Nanobody replacements against a DUF4177 protein

The nanobody covers a patch of helix and loop on a DUF4177 domain-containing protein from Couchioplanes caeruleus. The patch mixes hydrophobic side chains, exposed backbone and acidic groups. All structures and changes in binding here are computed, and none is measured.

Target: MTAPRPPRWFSAEDIVHGRVSLAGYPFRYIWINATPSSGFRVTVASGSTVAAMVDMVFTAAEMLEAEGWQVVNFEQDGKVAYLRRPA

Starting nanobody: QVQLVESGGGLVQAGGSLRLSCAASGISISNFNMAWYRQDPGKQRALVARIFINGLTIYDDSVKGRFTISRDNAKNTVHLQMNSLKPEDTAVYYCNAYRIALGSDYWGQGTQVTVSS

This is the structural model for those sequences.
């Protein structure tokens, strides 16, 4: 394999918005968080930014679970998820 | 071959309602995250609503409380109920089928929605 090693990290926002493909993906473990891949995010209302981040991570995790991944751990009070799938 | 065919668009007065339909063939929508996107001239397509494989839904903030996405897996169709329409809702609306594990990303040809004041 001469190509660069693919990333283990994916943006939960990218998953929710349909910008992630795992076709042919070689690894069994990944992690996700709420960081947007496209740069800054200023759409958070006066409410809790933490709640919006956690909701985005949980939503992306549920999408992945529907496709055969399993959450194995959360970190940072739900702002980071680690997922595994069968080989 | 996969086809997504949108219908139900048209011209409607502000405050009115439309119901968009997306009939899928070549796939079972029960295995896909289904969505409606909109496209304004000269802009990229933007997510309006998505219904996930597990039945959860998300909406763009501008349509929350006015639009409802739904799916009928038995009929292999997805719908967008559009209520309280505003002139700003004028766009071409596209049905989308997406599955992360397969890298699948299928699109319909779109249906025009025009909301007159």

Numbering runs sequentially along each chain, not by an antibody scheme. The patch spans target residues 14 to 23 and 59 to 69. The nanobody's CDR loops supply most contacts, while its framework residues Y37 and L47 meet target H17. Every mutant is made from, and compared with, the running best, initially the starting nanobody.

How does F to Y at position 52, with L to I at position 102, look for binding? In CDR2, F52 rests on target T59 and M63; in CDR3, L102 grazes target A23. The outlook is poor: predicted binding deteriorates sharply, and no reliable pose emerges. An added hydroxyl may suit the surface around M63 badly, though either replacement could be responsible.

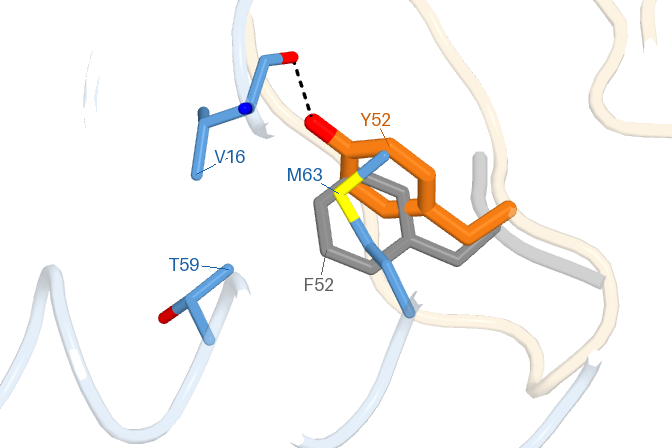
F to Y at position 52 near target V16, T59 and M63, with the old side chain gray, the new one orange and target residues blue. These views use one predicted model apiece and draw its polar contacts as dashes; the discussion ignores those that don't recur across predictions.

I to V at position 100 and A to V at position 101: keep or toss? These CDR3 residues both contact target E67, and I100 also lies against target L22, M63 and L64. Keep; predicted binding improves, making this the running best. V100 adds packing on target I15, while V101 reaches target W69 and pairs backbones with A23. Binder Y98 and L102 gain hydrogen bonds to target I15 and E67 respectively, though binder N33 loses its bond to E67. Together the valines probably seat the loop more snugly.

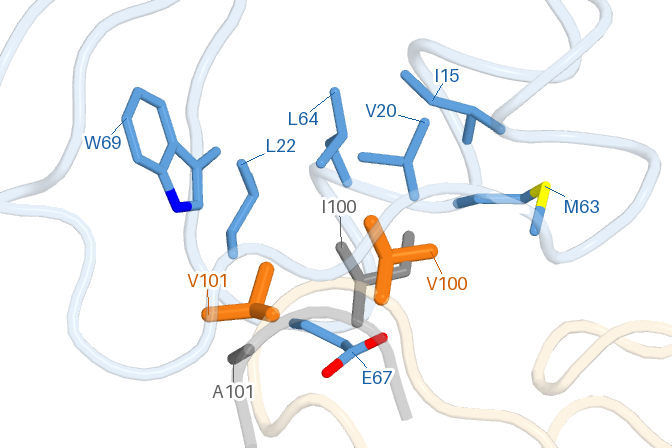
I to V at position 100 and A to V at position 101, among target I15, L22, M63, L64, E67 and W69.

Should F to Y at position 52, with G to Y at position 103, count as a gain in binding? F52 sits on target T59 and M63, and G103 in CDR3 skims target S21 and A23. No, the prediction is a heavy loss, without a dependable pose. The recurrence of Y52 casts suspicion on it, but a ring replacing glycine could also crowd the loop.

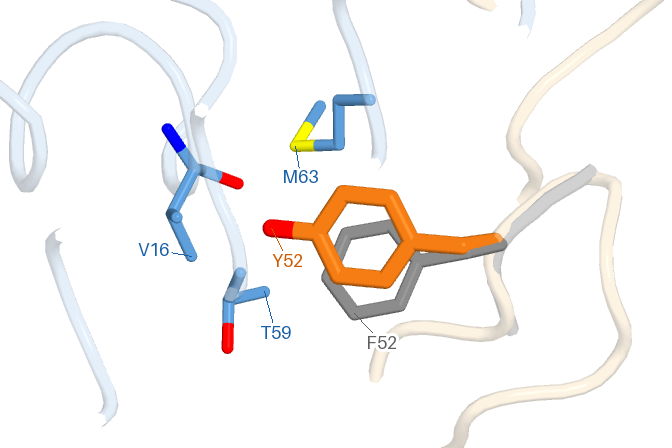
F to Y at position 52, laid onto the earlier design's pose, near target V16, T59 and M63.

Is there any benefit from Y to F at position 98 and D to W at position 105, both in CDR3? Y98 hydrogen-bonds to the target backbone at I15 and V20 and packs against G18 and M63; D105 just brushes G18. None; the pair is a major predicted liability, and the complex cannot be placed with confidence. Phenylalanine lacks the hydroxyl for those bonds, a plausible cause alongside tryptophan's bulk.

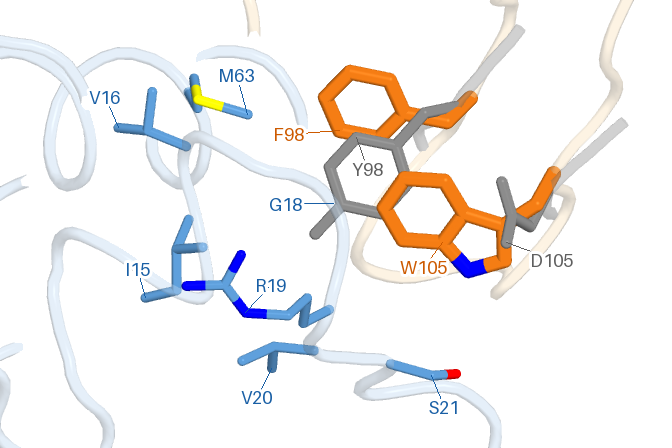
Y to F at position 98 and D to W at position 105, near target I15, G18, V20 and M63.

Are I to M at position 53 and S to A at position 104 likely to make the binder stickier? I53 in CDR2 leans on target A66, while S104 in CDR3 has no lasting contact. Yes, it is predicted to be stickier and becomes the running best. M53 touches both A66 and E67 of the target, and A104 stays clear. Methionine's flexible reach may help, although the two effects are not separated.

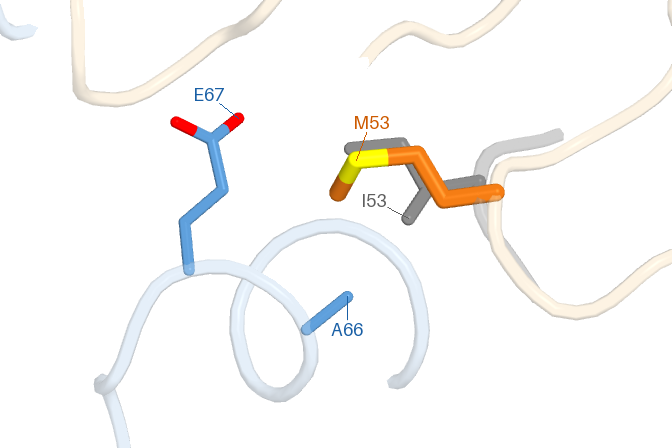
I to M at position 53, beside target A66 and E67.

Does V to T at position 101, with L to V at position 102, bind more tightly or more loosely? V101 packs on target E67 and W69, and the backbone of L102 bonds to E67. More loosely, by prediction. T101 hydrogen-bonds to E67 and W69 but gives up the packing and the backbone pairing with target A23. V102 loses the bond to E67. The new polar contacts apparently fail to repay these losses.

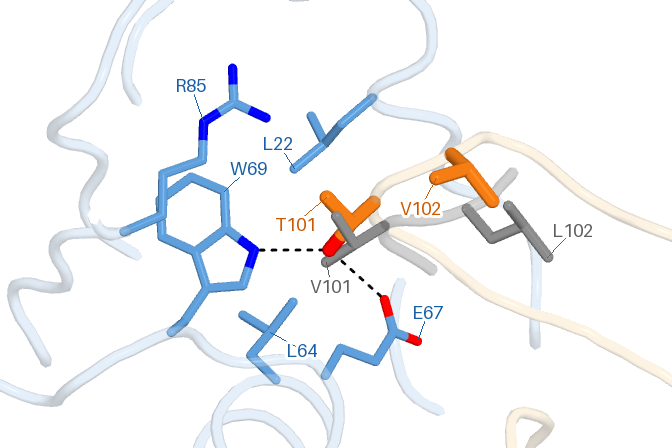
V to T at position 101 and L to V at position 102, near target L22, L64, E67 and W69.

How do F to N at position 32 and G to P at position 103 look? F32 in CDR1 makes no regular target contact, and G103 lightly touches target S21 and A23. Poor; modelled binding falls steeply. N32 stays off the target, P103 presses on A23, and binder L102 gains a bond to S21. However, binder Y98 loses its bond to target I15, and V101 loses its hold on target A23 and W69. Rigid proline may distort CDR3, or losing F32 may unsettle the nanobody itself.

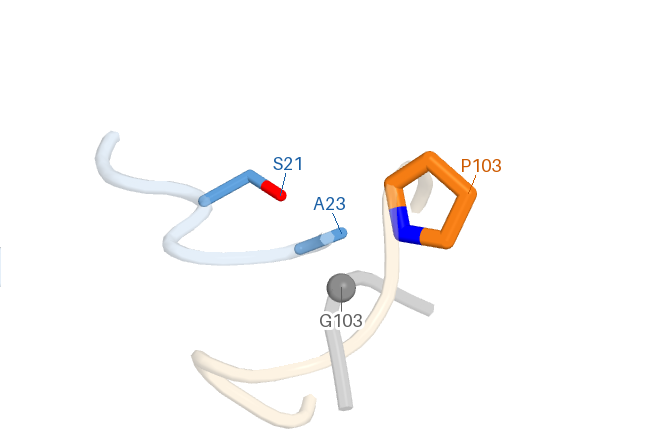
G to P at position 103, beside target S21 and A23.

Y to F at position 98 and V to T at position 101: keep or toss? Y98 bonds to the backbone of target I15 and V20, while V101 lies against target E67 and W69. Toss; predicted binding worsens greatly, leaving no trustworthy pose. The earlier mutant containing T101 kept its pose, which suggests that the missing tyrosine hydroxyl matters.

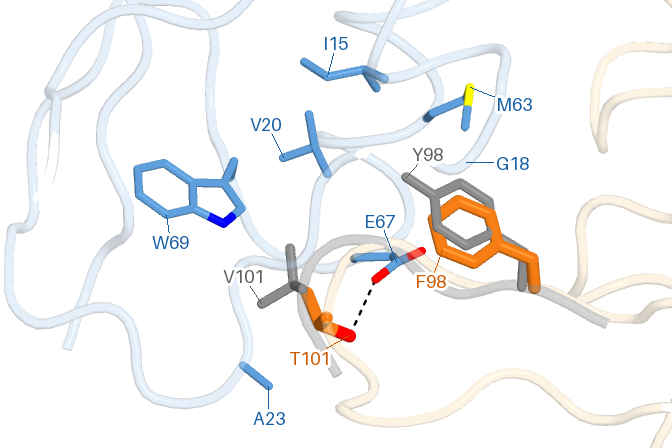
Y to F at position 98 and V to T at position 101, near target I15, V20, E67 and W69.

Would R to K at position 99, with L to Y at position 102, gain binding? R99 in CDR3 forms a salt bridge with target E67, which the backbone of L102 also binds. No, it is expected to lose binding. Y102 preserves the backbone bond and K99 still touches E67, but the salt bridge disappears, as does binder M53's packing there. Positive charge alone seems insufficient; arginine's longer reach and forked tip may be needed.

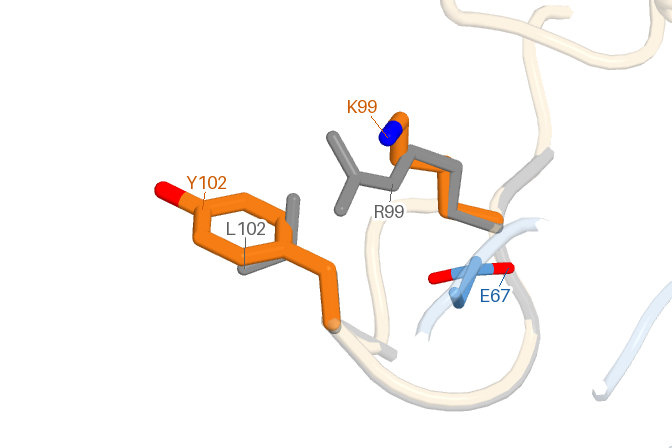
R to K at position 99 and L to Y at position 102, around target E67.

Does binding benefit from Y to E at position 98 and V to W at position 100? Y98 holds the target backbone at I15 and V20, and V100 nestles among target I15, V20, L22, M63 and L64. It does not: the computed penalty is severe, with no convincing pose. Tryptophan probably overfills that hollow, and charged glutamate cannot donate tyrosine's hydrogen bond.

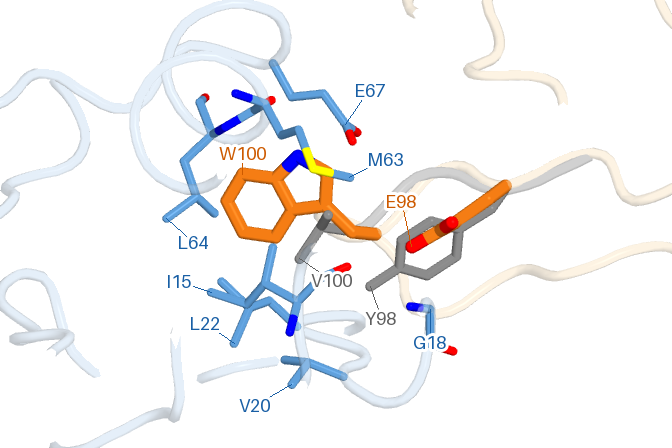
Y to E at position 98 and V to W at position 100, laid onto the earlier design's pose, among target I15, V20, L22, M63 and L64.

Is a stickier binder likely from L to S at position 56 and I to L at position 58? In CDR2, L56 grazes target E62 and I58 grazes target V16. Yes, predicted binding rises, and this becomes the running best. S56 has no persistent contact and L58 remains only just in touch with V16, so the contacts do not explain the gain.

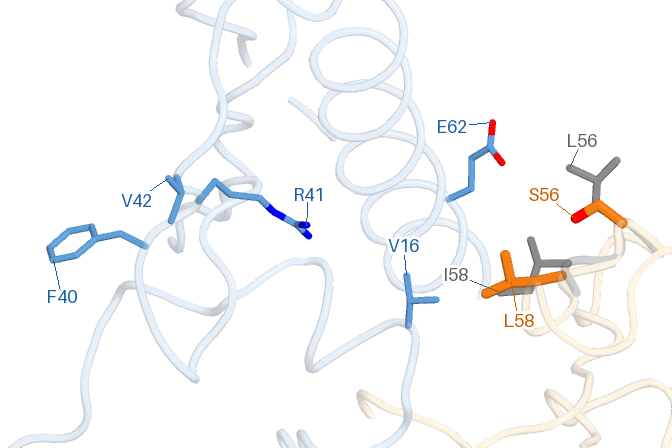
L to S at position 56 and I to L at position 58, with target V16, F40, R41, V42 and E62.

Would F to Q at position 52 and R to N at position 99 tighten or loosen binding? F52 now covers target V16, T59 and M63, and R99 pairs with target E67. The model predicts much looser binding and settles on no firm pose. Removing both a hydrophobic ring and a charge pair likely weakens two supports at once.

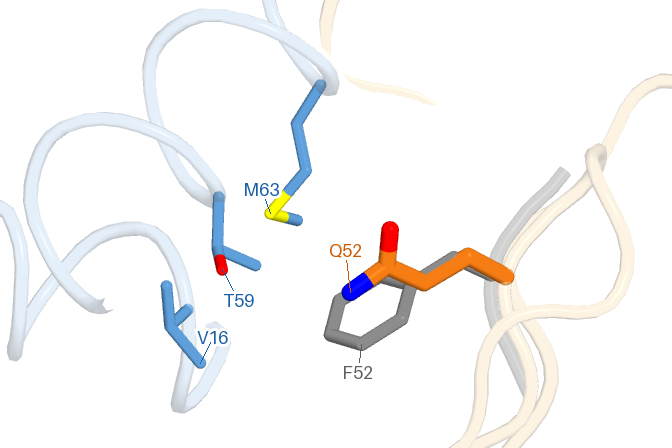
F to Q at position 52, laid onto the earlier design's pose, near target V16, T59 and M63.

What is the outlook for N to R at position 33 and F to L at position 52? N33 in CDR1 only skims target M63, where F52 packs. Poor, with a large predicted decline. R33 lies on M63 and bonds to the backbone of target V16, while binder R50 loses its own bond there. L52 retains T59 and M63 but misses V16, and binder M53 leaves target E67. The new arginine may displace R50, and leucine may underfill the ring's space.

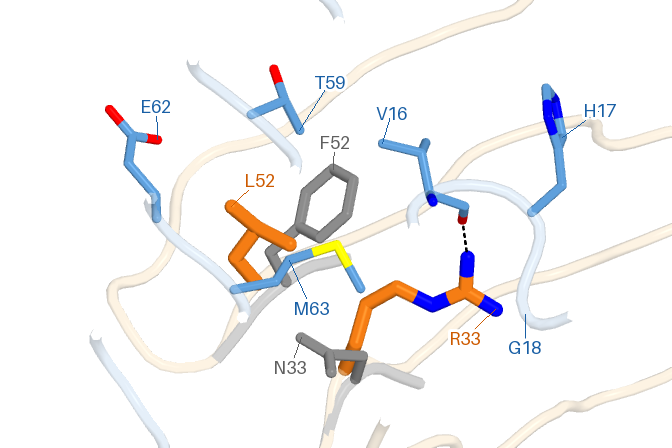
N to R at position 33 and F to L at position 52, near target V16, T59 and M63.

L to V at position 58 and Y to F at position 98: keep or toss? L58 hardly meets target V16, whereas Y98 bonds to target I15 and V20. Toss; computed binding drops far, and the pose is uncertain. F98 has now fared this way with different partners, strengthening the case for the hydroxyl.

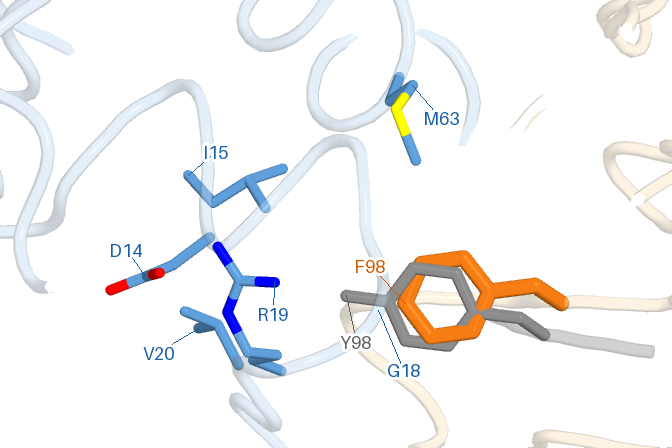
Y to F at position 98, near target I15, G18, V20 and M63.

Do Y to L at position 98 and L to F at position 102 amount to a gain? Y98 contacts target I15, G18, V20 and M63, while L102 binds target E67 through its backbone. No, a large loss is predicted. F102 keeps that bond, but L98 retains only G18, and binder V100 slips off target I15. Hydrophobic packing alone seems unable to replace tyrosine.

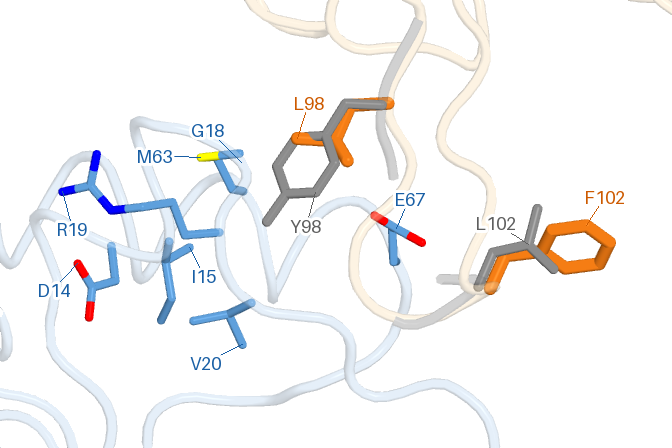
Y to L at position 98 and L to F at position 102, near target I15, G18, V20, M63 and E67.

Is anything gained from F to L at position 52 and Y to E at position 98? Both original rings touch target M63, and Y98 also bonds to the target backbone. Nothing; predicted binding suffers badly, with no credible pose. Losing both rings probably strips too much from the interface.

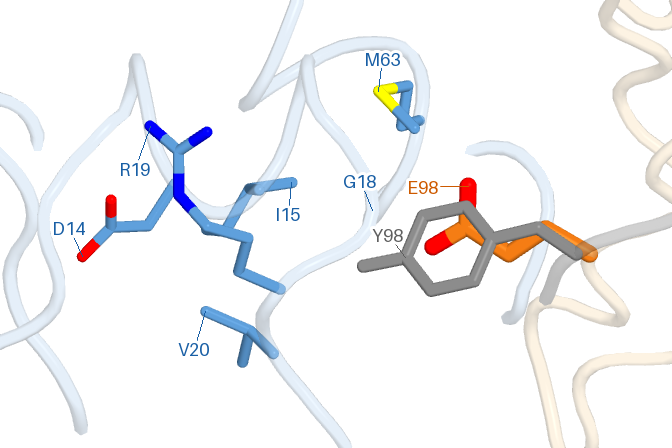
Y to E at position 98, laid onto the earlier design's pose, near target I15, G18, V20 and M63.

The overall best carries M53, S56, L58, V100, V101 and A104. It has a confidently modelled interface and is predicted to bind far better than the starting nanobody.

Final nanobody: QVQLVESGGGLVQAGGSLRLSCAASGISISNFNMAWYRQDPGKQRALVARIFMNGSTLYDDSVKGRFTISRDNAKNTVHLQMNSLKPEDTAVYYCNAYRVVLGADYWGQGTQVTVSS

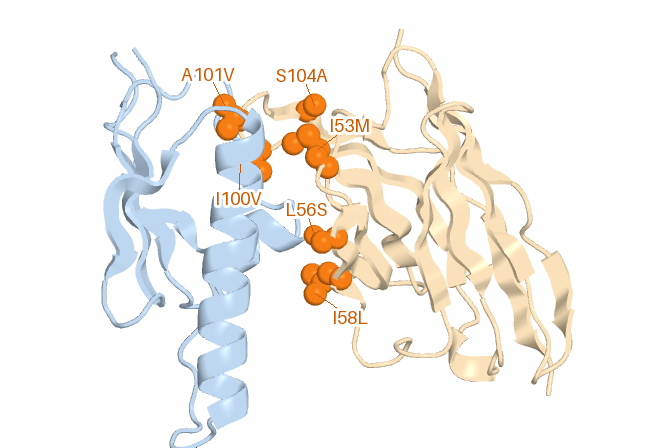
The final complex, with the target pale blue, the binder pale orange and side chains that differ from the start as orange spheres.

For this target, the predictions favor tyrosine at binder position 98 to bond with the backbone of target I15 and V20, and phenylalanine at 52 to cover target V16, T59 and M63. They favor arginine at 99 for target E67, and compact hydrophobic valines at 100 and 101, facing the hollow by target L22 and the surface of W69. Methionine at 53 suits target A66 and E67. Binder Y37, L47 and R50 also hold target H17 and V16, but go untested.

Because replacements come in pairs, each preference is an inference. The predictions argue against removing the hydroxyl at 98, altering the ring at 52, breaking the salt bridge at 99, or introducing bulk at 100, polarity at 101, or proline or tyrosine at 103.